# An antibody Fv against an NlpC/P60 domain protein

The target was an NlpC/P60 domain-containing protein. Its site was a patch of helices and loops where arginines and a lysine lay among small nonpolar side chains and accessible backbone.

Target sequence: MTDNTGAAVARAAEALVGVPFRLHGRDPRIGLDCIGLVAAALRGAGRKVDPPAGYGLRNRDPADPDAIARRCALLPARGPVRGGDILMVRPGPAQMHLLVCAGPDRFIHAHAGLRRVVAMPGPMPWPILRQWRPAEKD

Starting Fv: VH: EVQLVQSGAEVKKPGSSVKVSCKASGGIFRWFKISWVRQAPGQGLEWMGAITVVDGNTNYAQKFQGRVTITADESTSTAYMELSSLRSEDTAVYYCARIELGEQQFQYWGQGTLVTVSS VL: NFMLTQPHSVSESPGKTVTISCTRSSGSIDNGYVQWYQQRPGSAPTTVIYEDNKRPSGVPDRFSGSIDSSSNSASLTISGLKTEDEADYYCQSYDAKNKAYIFGGGTKLTVL

Backbone model:
């Protein structure tokens, strides 16, 4: 069951499909990377989010992603994926990506190879390292 | 160059409807949210509603629910606001304003359209 | 929806500093960004502060914004006040629960 906050985040991420990809991109008008996508979706849902400058998930072991998630009011989640969940996944040995769940079988992510934000059908093909859910506000 | 150009002033009778247009230039229209804000003479800014162009989703202020309809036409890069069952207290300047996806500010504003409702 | 309450008017002399408050009635001021708009007579509003404390290009650095979580309020501060600063000022935030944009009631700044 999608909550009100999760539905807003999912809808905001869906609206970003087609936005150009840019490494370290944080501006939807120019381009986004996976961190920029998550930030834009959360901001589009009415939340405050300032991603750290220079923080990258293409490092093999990024520093303390749980602390970054807590700063963004993202709570650890378990169980079935639902709209609005944020996943950190491992597409390859030296890669980590963030994506936004639009629903249990629909994932929005910034695709470097296709040079744009895309929607990907389930099931999730990559190991899930973290699952977070936006905290309810008010 | 970003611009929002609105249709001209209108004089309307009570009980009728008005439809104001807002033509956007600059940027990619489908990735905007277009908001409508009005201002009665001597009064403050009052948000009426907004449309997210890419998916057509609309949200309206409770006060205007049922009387306002906001639409967008991607082929002409134009948003519209229609207000029905007009009353004298609907006399105001009506602004459109643009919000980029992932933003929370009204970054660009139209010039305003005066709508006068009088018998 | 929450409300944003501003003083109806403020006045101050050229060269001095004025602060305009914007108090949120329910829920935390920290839940969404606060914007500030300047409106001169006969003109559409223009942004002077966005995302709590950021200035658009072209806005003088004597304009600043701040958040006070303890009083659940935002503030616009204009230092080195000039006569051209005489205008109406509105704060604005987003109500994510109700998917609505909320404006404060507006403050008329008079420069004496």
């Amino acid at each position: 069951m999608t909550d009100n906050t999760g539905a807003a985040v999912a809808r905001a991420a869906e609206a970003l499909v087609g936005v150009p990809f840019r490494l370290h991109g944080r501006d939807p008008r120019i381009g986004l990377d996976c961190i920029g996508l998550v930030a834009a979706a959360l901001r589009g849902a009415g939340r405050k989010v300032d991603p750290p400058a220079g923080y990258g998930l293409r490092n093999r072991d990024p520093a303390d992603p749980d602390a970054i998630a807590r700063r963004c009011a993202l709570l650890p989640a378990r169980g079935p994926v639902r709209g609005g969940d944020i996943l950190m996944v491992r597409p390859g040995p030296a890669q980590m990506h963030l994506l936004v769940c639009a629903g249990p079988d629909r994932f929005i992510h910034a695709h470097a190879g296709l040079r744009r934000v895309v929607a990907m059908p389930g099931p999730m093909p990559w190991p899930i390292l973290r699952q977070w859910r936006p905290a309810e506000k008010d | 160059e970003v611009q929002l150009v609105q249709s001209g002033a209108e004089v309307k009778k009570p009980g009728s409807s008005v439809k104001v247009s807002c033509k956007a230039s600059g940027g990619i229209f489908r990735w905007f949210k277009i908001s409508w804000v009005r201002q009665a003479p001597g009064q403050g800014l009052e948000w009426m509603g907004a449309i997210t162009v890419v998916d057509g989703n609309t949200n309206y202020a409770q006060k205007f629910q049922g009387r306002v309809t906001i639409t967008a036409d991607e082929s002409t890069s134009t948003a519209y606001m229609e207000l029905s069952s007009l009353r004298s207290e609907d006399t105001a300047v009506y602004y459109c304003a643009r919000i980029e996806l992932g933003e929370q500010q009204f970054q660009y504003w139209g010039q305003g359209t005066l709508v006068t409702v009088s018998s | 929806n929450f409300m944003l309450t501003q003083p109806h008017s403020v006045s101050e002399s050229p060269g001095k500093t004025v602060t305009i408050s914007c108090t949120r009635s329910s829920g935390s001021i920290d839940n969404g960004y606060v914007q500030w708009y300047q409106q001169r007579p006969g003109s559409a509003p223009t942004t002077v502060i966005y995302e709590d404390n950021k200035r658009p290009s072209g806005v003088p650095d004597r304009f600043s914004g701040s958040i006070d979580s303890s009083s659940n309020s935002a503030s616009l501060t204009i230092s080195g006040l000039k006569t051209e600063d005489e205008a109406d000022y509105y704060c604005q935030s987003y109500d994510a629960k109700n998917k609505a944009y909320i404006f404060g009631g507006g403050t008329k700044l008079t420069v004496l």

Nothing was measured in a lab: every structure and every outcome was a computational prediction. Binder residues are marked VH or VL and numbered sequentially along each chain.

In the starting design, VH W31 rested on target G18 and V19, while VH V54 and L101 together covered target A15 and L16. VH Q104 and VL Y33 hydrogen-bonded to target backbone. Salt bridges joined VH D55 to target R11, VL E51 to target R43, and VL D52 to target K48.

## The VH loops and their target contacts

VH V54→I, D55→N and L101→I: a far worse predicted binder than the start. The variant could not be placed reliably on the target. It lacked the charge that had paired with target R11, and both side chains over target A15 had changed shape, so even conservative substitutions may have spoiled the fit.

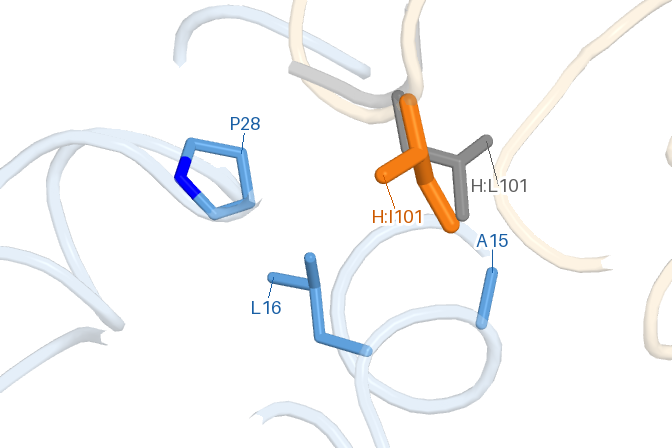
VH L101→I near target A15, L16 and P28, with the old side chain gray, the new one orange and target residues blue. Dashes in these pictures mark polar contacts in a single prediction; some don't hold up in repeat predictions, and the text doesn't count them.

In the VH W31→F, N57→T and E103→D variant, the modelled bond with the target was stronger than in the running best. VH F31 covered target G18 and V19 with a smaller ring, and VH T57 hydrogen-bonded to target R11, where asparagine had only rested against it. Neither acid at VH 103 made a lasting contact, and VL N31 left target K137. The new hydrogen bond was a plausible contributor, and all three substitutions were carried forward.

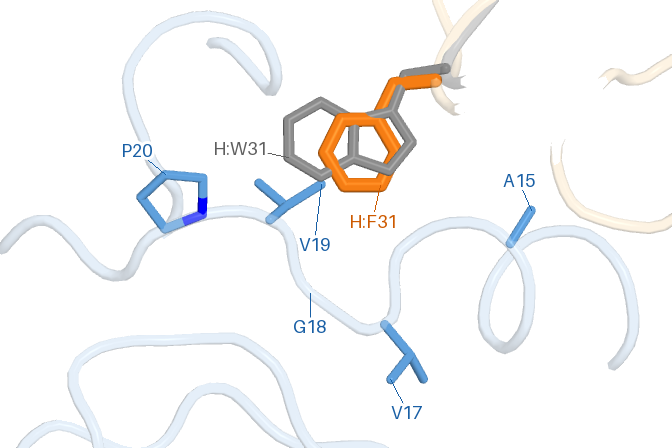
VH W31→F beside target G18, V19 and P20.

The VH F31→L, VL D52→Q and VL Y94→S variant was predicted to bind the target far worse. No dependable complex emerged. The substitutions removed the rings lying on target G18 and G46 and neutralized the partner of target K48. Glycine leaves backbone open to a flat ring, so lost surface may have mattered alongside lost charge.

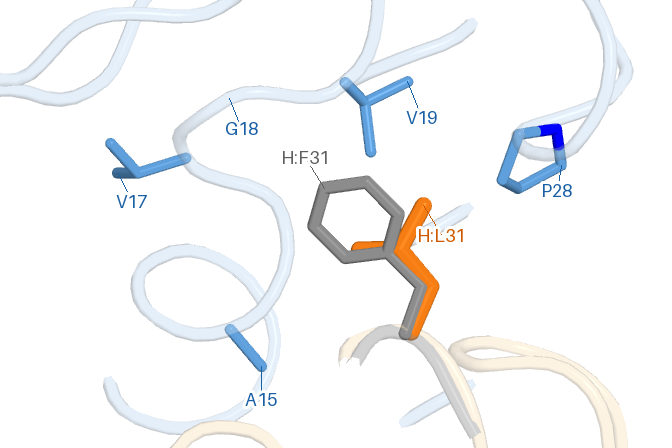
VH F31→L near target G18 and V19, with the variant laid onto the earlier design's pose.

Note re VH F31→V, VH Q107→Y and VL S28→R: greatly weakened predicted affinity for the target. The binding arrangement became uncertain. Valine probably covered less of target G18 and V19, while the other substitutions added bulk at positions that had only grazed target R29 and D138.

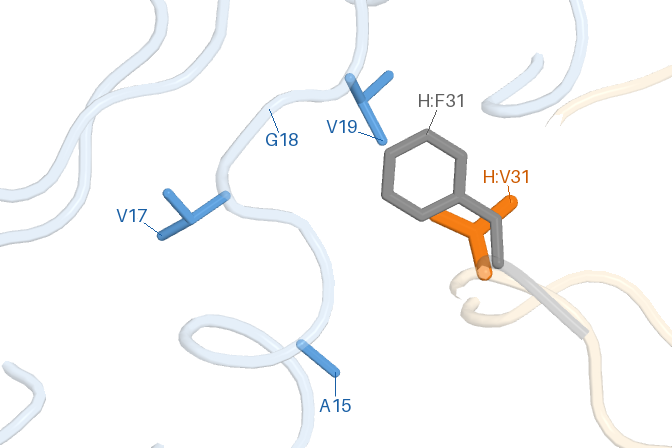
VH F31→V beside target G18 and V19.

VH D55→E, VH Q104→N and VL D30→G: a far worse binder in the prediction. There was no trustworthy placement to inspect. VH Q104 had hydrogen-bonded to the backbone of target R43 and R47, which the shorter asparagine might not reach. The acid facing target R11 also grew longer, and VL 30, lightly touching target K48, lost its charge.

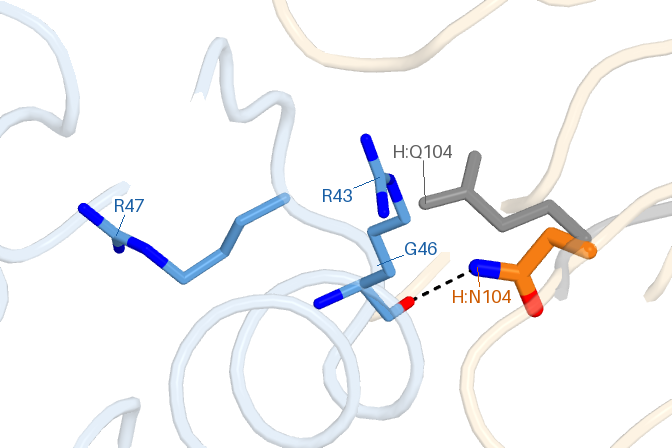
VH Q104→N near target R43, G46 and R47.

In the VH F31→Y, VH R98→G and VL G32→L variant, the computed bond with the target was far weaker than in the running best. Its contacts could not be assigned. Tyrosine added a hydroxyl to the ring over target G18 and V19. VH R98 and VL G32 had scarcely met the target, but removing or replacing side chains there could have reshaped their loops.

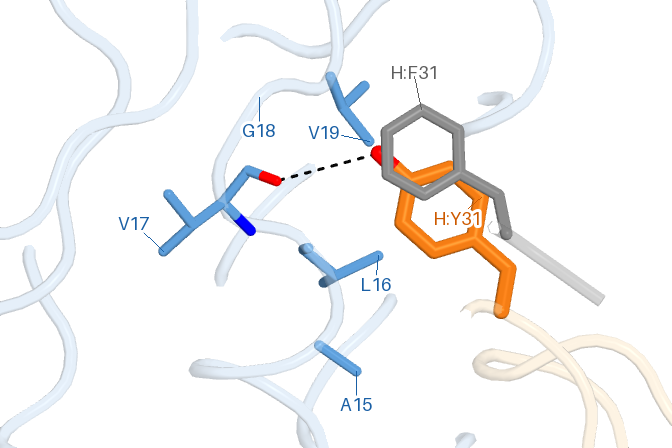
VH F31→Y beside target A15 through V19.

## The target's G46 loop and the neighboring helices

The VH K33→R, VL G32→R and VL K99→P variant was predicted to bind the target far worse. VL R32 lay against target G46 and hydrogen-bonded to its backbone, while VL D30 and E51 gained bonds to target K48 and R43, respectively. VH 33 still only brushed target G44. VL P99 lost a faint contact with target D3, and VH Q104 lost its hydrogen bond to target R47. These contacts did not explain so large a fall.

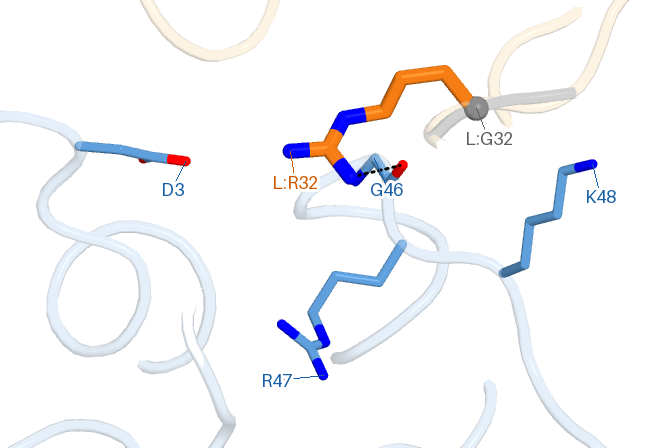
VL G32→R near target G46, R47 and K48.

Note re VH T57→F, VH L101→Y and VL Y33→G: sharply weakened expected affinity for the target. The Fv found no convincing position. Phenylalanine could not replace threonine's hydrogen bond to target R11, and tyrosine may have crowded target A15 and L16. Glycine also removed the ring that had leaned on target R43 and K48.

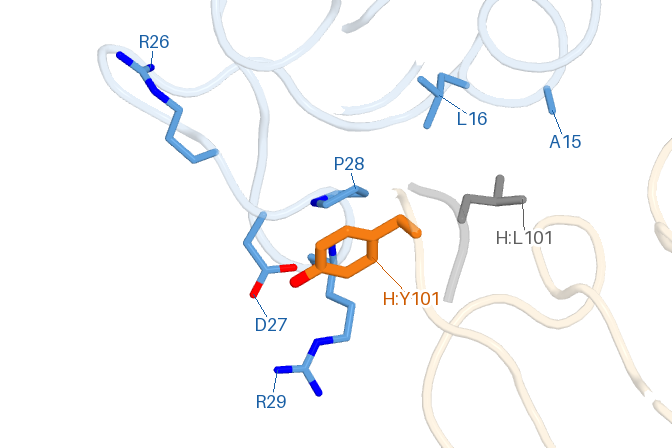
VH L101→Y near target A15, L16 and P28, with the variant superimposed on the earlier design's pose.

VH V54→I, VL D30→L and VL K97→E: a far worse predicted binder. The complex was too uncertain to interpret. Previously, VH V54 had rested on target A15, VL D30 had grazed target K48, and VL K97 had held no stable contact. Both variants containing VH V54→I fared badly, suggesting limited room beside target A15, though neither isolated it.

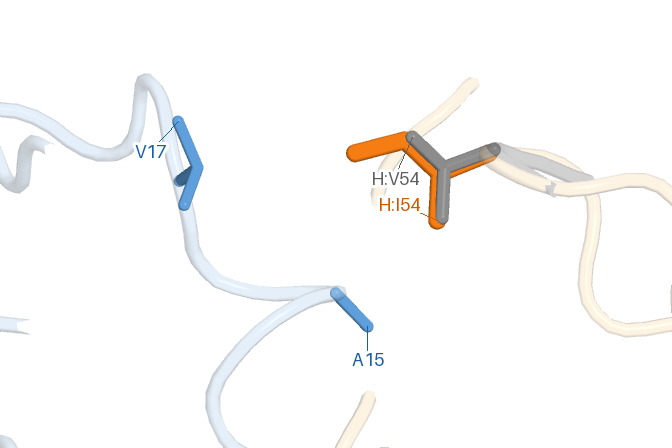
VH V54→I near target A15 and V17, with the variant overlaid on the earlier design's pose.

In the VH D55→N, VH Y108→W and VL Y94→R variant, the modelled bond with the target was far weaker than in the running best. No reliable geometry resulted. Gone were the charge paired with target R11, the tyrosine hydrogen-bonded to target R29, and the ring on target G46. Each loss was a plausible cost.

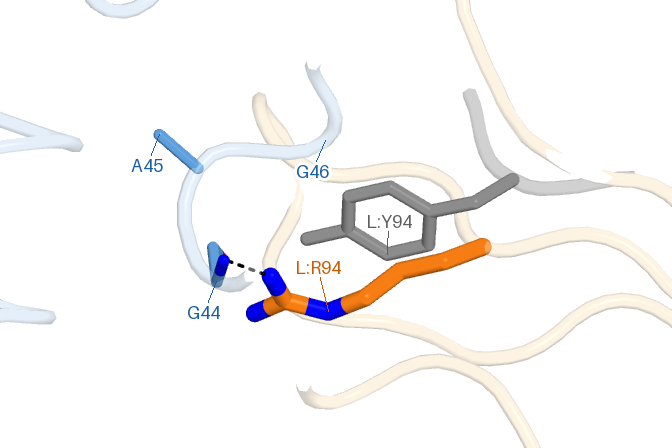
VL Y94→R beside target G44, A45 and G46.

## CDR-H1, CDR-H3 and the VL loops

The VH F31→R, VH G102→D and VL K97→R variant was predicted to bind the target better. VH R31 kept contact with target V19 and hydrogen-bonded to the backbone of target G18, so a ring was not required there. Arginine offers both a long aliphatic stem and a hydrogen-bonding tip.

Where glycine had made only glancing contact, VH D102 settled against target P28 and A40, with a backbone hydrogen bond to target R43. VL Y33 and E51 also gained bonds to that arginine, while VL R97 merely skimmed target T2 and D138. All three substitutions entered the running best, their separate contributions unknown.

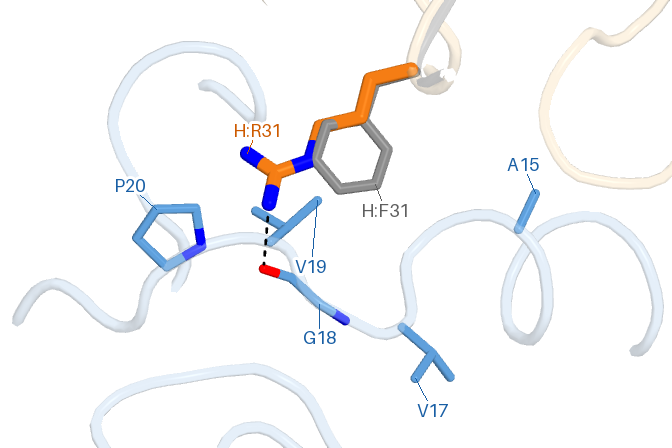
VH F31→R beside target G18, V19 and P20.

Note re VH L101→F and VL Y33→D: greatly weakened computed affinity for the target. The variant had no well-defined placement. Phenylalanine may have fitted target A15 and L16 less well than leucine. Aspartate, although opposite in charge to target R43 and K48, gave up the tyrosine that had reached both of them and the backbone of target V49.

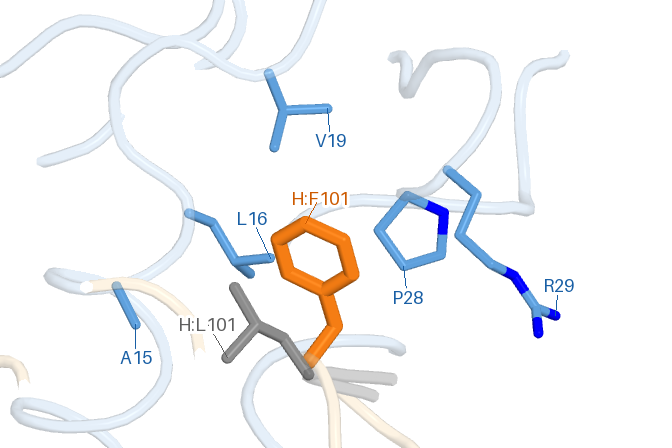
VH L101→F near target A15, L16 and P28.

VL G32→R and K99→Q: a better predicted binder. VL R32 again lay on target G46 and bonded to its backbone, now adding a salt bridge to target D138. VL Q99 hydrogen-bonded to target R11, where lysine had put like charges together. VH D102 gained a salt bridge to target R43 as VL Y33 lost its hydrogen bond there. VH Q104 switched from the backbone of target R47 to that of G44, and VL D30 gained a backbone hydrogen bond to target K48.

Both substitutions were kept. VL G32→R had also appeared in a much poorer variant, so the accompanying residues evidently mattered.

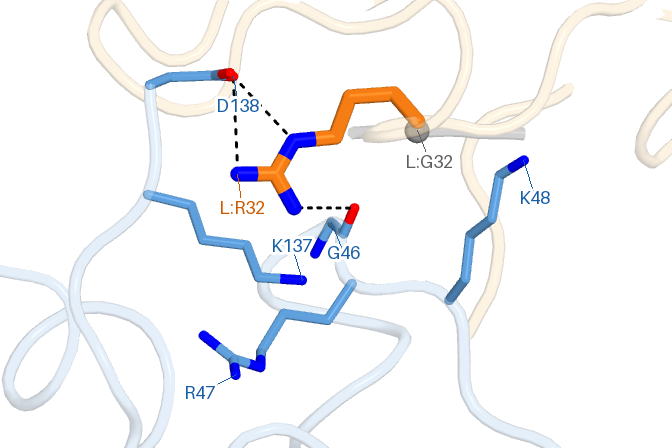
VL G32→R near target G46, K48 and D138.

In the VH R31→Y, VL R32→K and VL Y33→H variant, the predicted bond with the target was far weaker than in the running best. No credible complex formed. The arginines had hydrogen-bonded to backbone at target G18 and G46, with a geometry that tyrosine and lysine may not have reproduced. Histidine also offered target K48 a smaller ring.

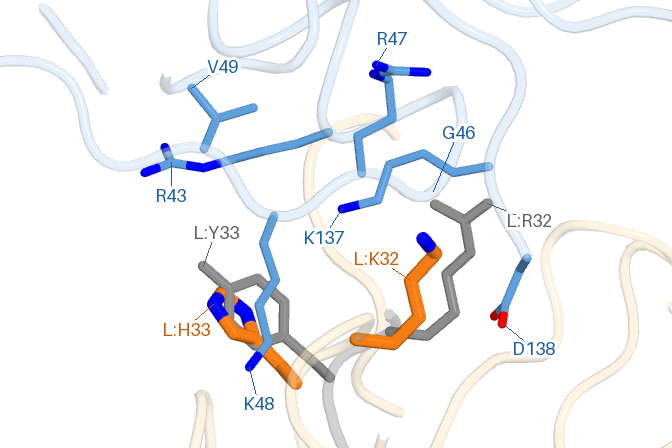
VL R32→K and Y33→H near target G46, K48 and D138.

## Around target R43 and R11

The VH D102→L, VL N31→D and VL R97→N variant was expected to bind the target worse. VH L102 preserved the contacts with target P28 and A40 and the backbone hydrogen bond to target R43, but not the salt bridge. VL D31 brought a like charge beside target D138, and VL N97 stayed peripheral. CDR-H2 gained contacts, while those of VH R31, E100 and L101 thinned. Poorer charge matching was a reasonable explanation.

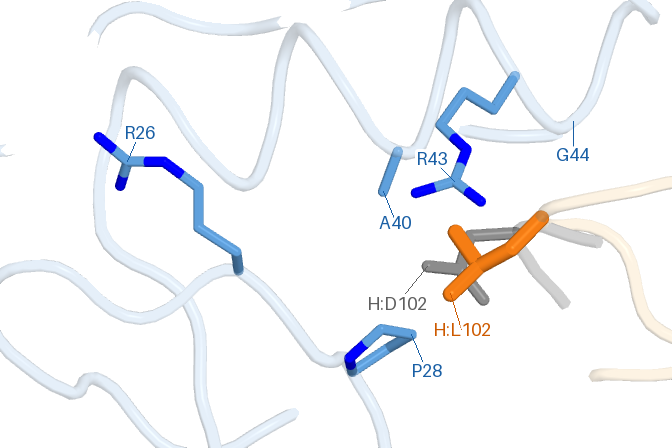
VH D102→L among target P28, A40 and R43.

Note re VL E51→S, Y94→F and Q99→Y: greatly weakened modelled affinity for the target. VL S51 lost the salt bridge to target R43 and VL Y99 lost the hydrogen bond to target R11, whereas VL F94 still covered target G46. VH L101 also left target A15. The lost polar pairings seemed the likelier cause, and new hydrogen bonds from VH R31 and K33 to target backbone did not compensate.

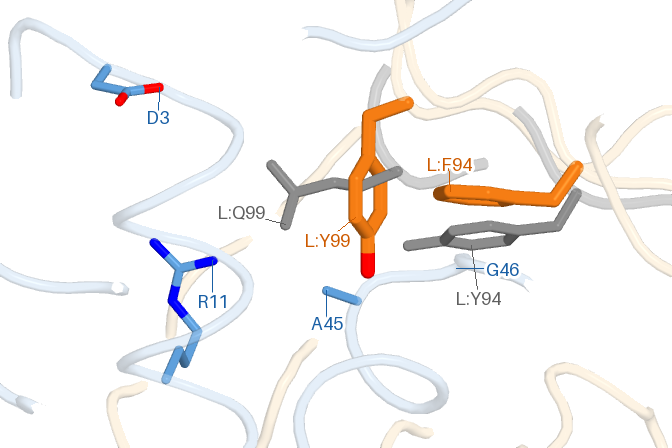
VL Y94→F and Q99→Y near target R11 and G46.

VH D102→G and VL N98→K: a far worse predicted binder. Glycine gave up the close fit against target P28 and A40 and the bonds to target R43, and VH R31 lost its hydrogen bond to target G18. VL 98 had no lasting contact before or after. That pointed toward the loss of VH D102, although an indirect effect of the lysine remained possible.

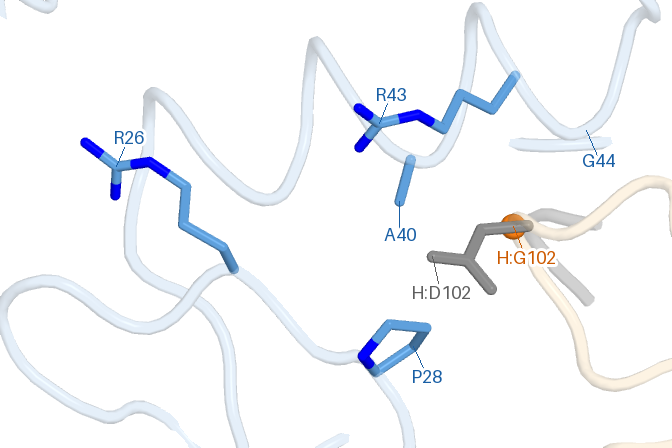
VH D102→G among target P28, A40 and R43.

## The whole interface

The overall best design carried VH W31→R (by way of phenylalanine), N57→T, G102→D and E103→D, with VL G32→R, K97→R and K99→Q. It was predicted to bind far better than the start, and its interface was modelled with confidence.

Final Fv: VH: EVQLVQSGAEVKKPGSSVKVSCKASGGIFRRFKISWVRQAPGQGLEWMGAITVVDGTTNYAQKFQGRVTITADESTSTAYMELSSLRSEDTAVYYCARIELDDQQFQYWGQGTLVTVSS VL: NFMLTQPHSVSESPGKTVTISCTRSSGSIDNRYVQWYQQRPGSAPTTVIYEDNKRPSGVPDRFSGSIDSSSNSASLTISGLKTEDEADYYCQSYDARNQAYIFGGGTKLTVL

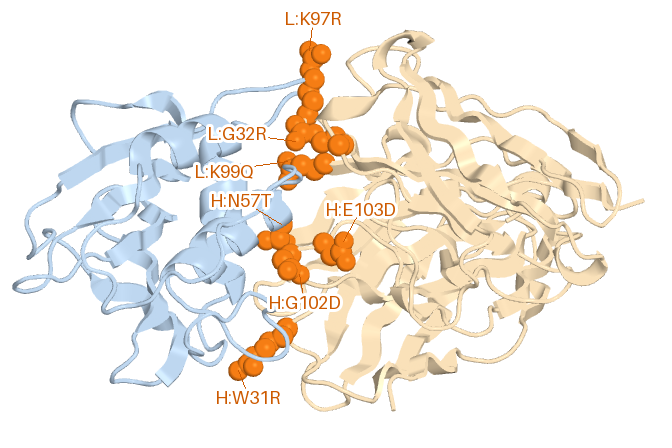
The final complex, with the target pale blue, the binder pale orange and side chains that differ from the start as orange spheres.

Because every variant combined substitutions, the preferences at single positions remained inferences. The predictions favored local charge matching: acids at VH 102 and VL 51 for target R43, an acid at VL 52 for target K48, and neutral glutamine at VL 99 for target R11. They also favored long hydrogen-bond donors reaching target backbone, namely VH R31, VH Q104 and VL R32, the last also pairing with target D138.

For close packing, they favored aliphatic VH V54 and L101 over target A15 and L16, with aromatic VL Y33 and Y94 against target K48 and G46. They disfavored variants that reshaped those aliphatic side chains, removed those rings, shortened VH Q104, stripped target R43 of an acidic partner, or placed like charges beside target R11 or D138.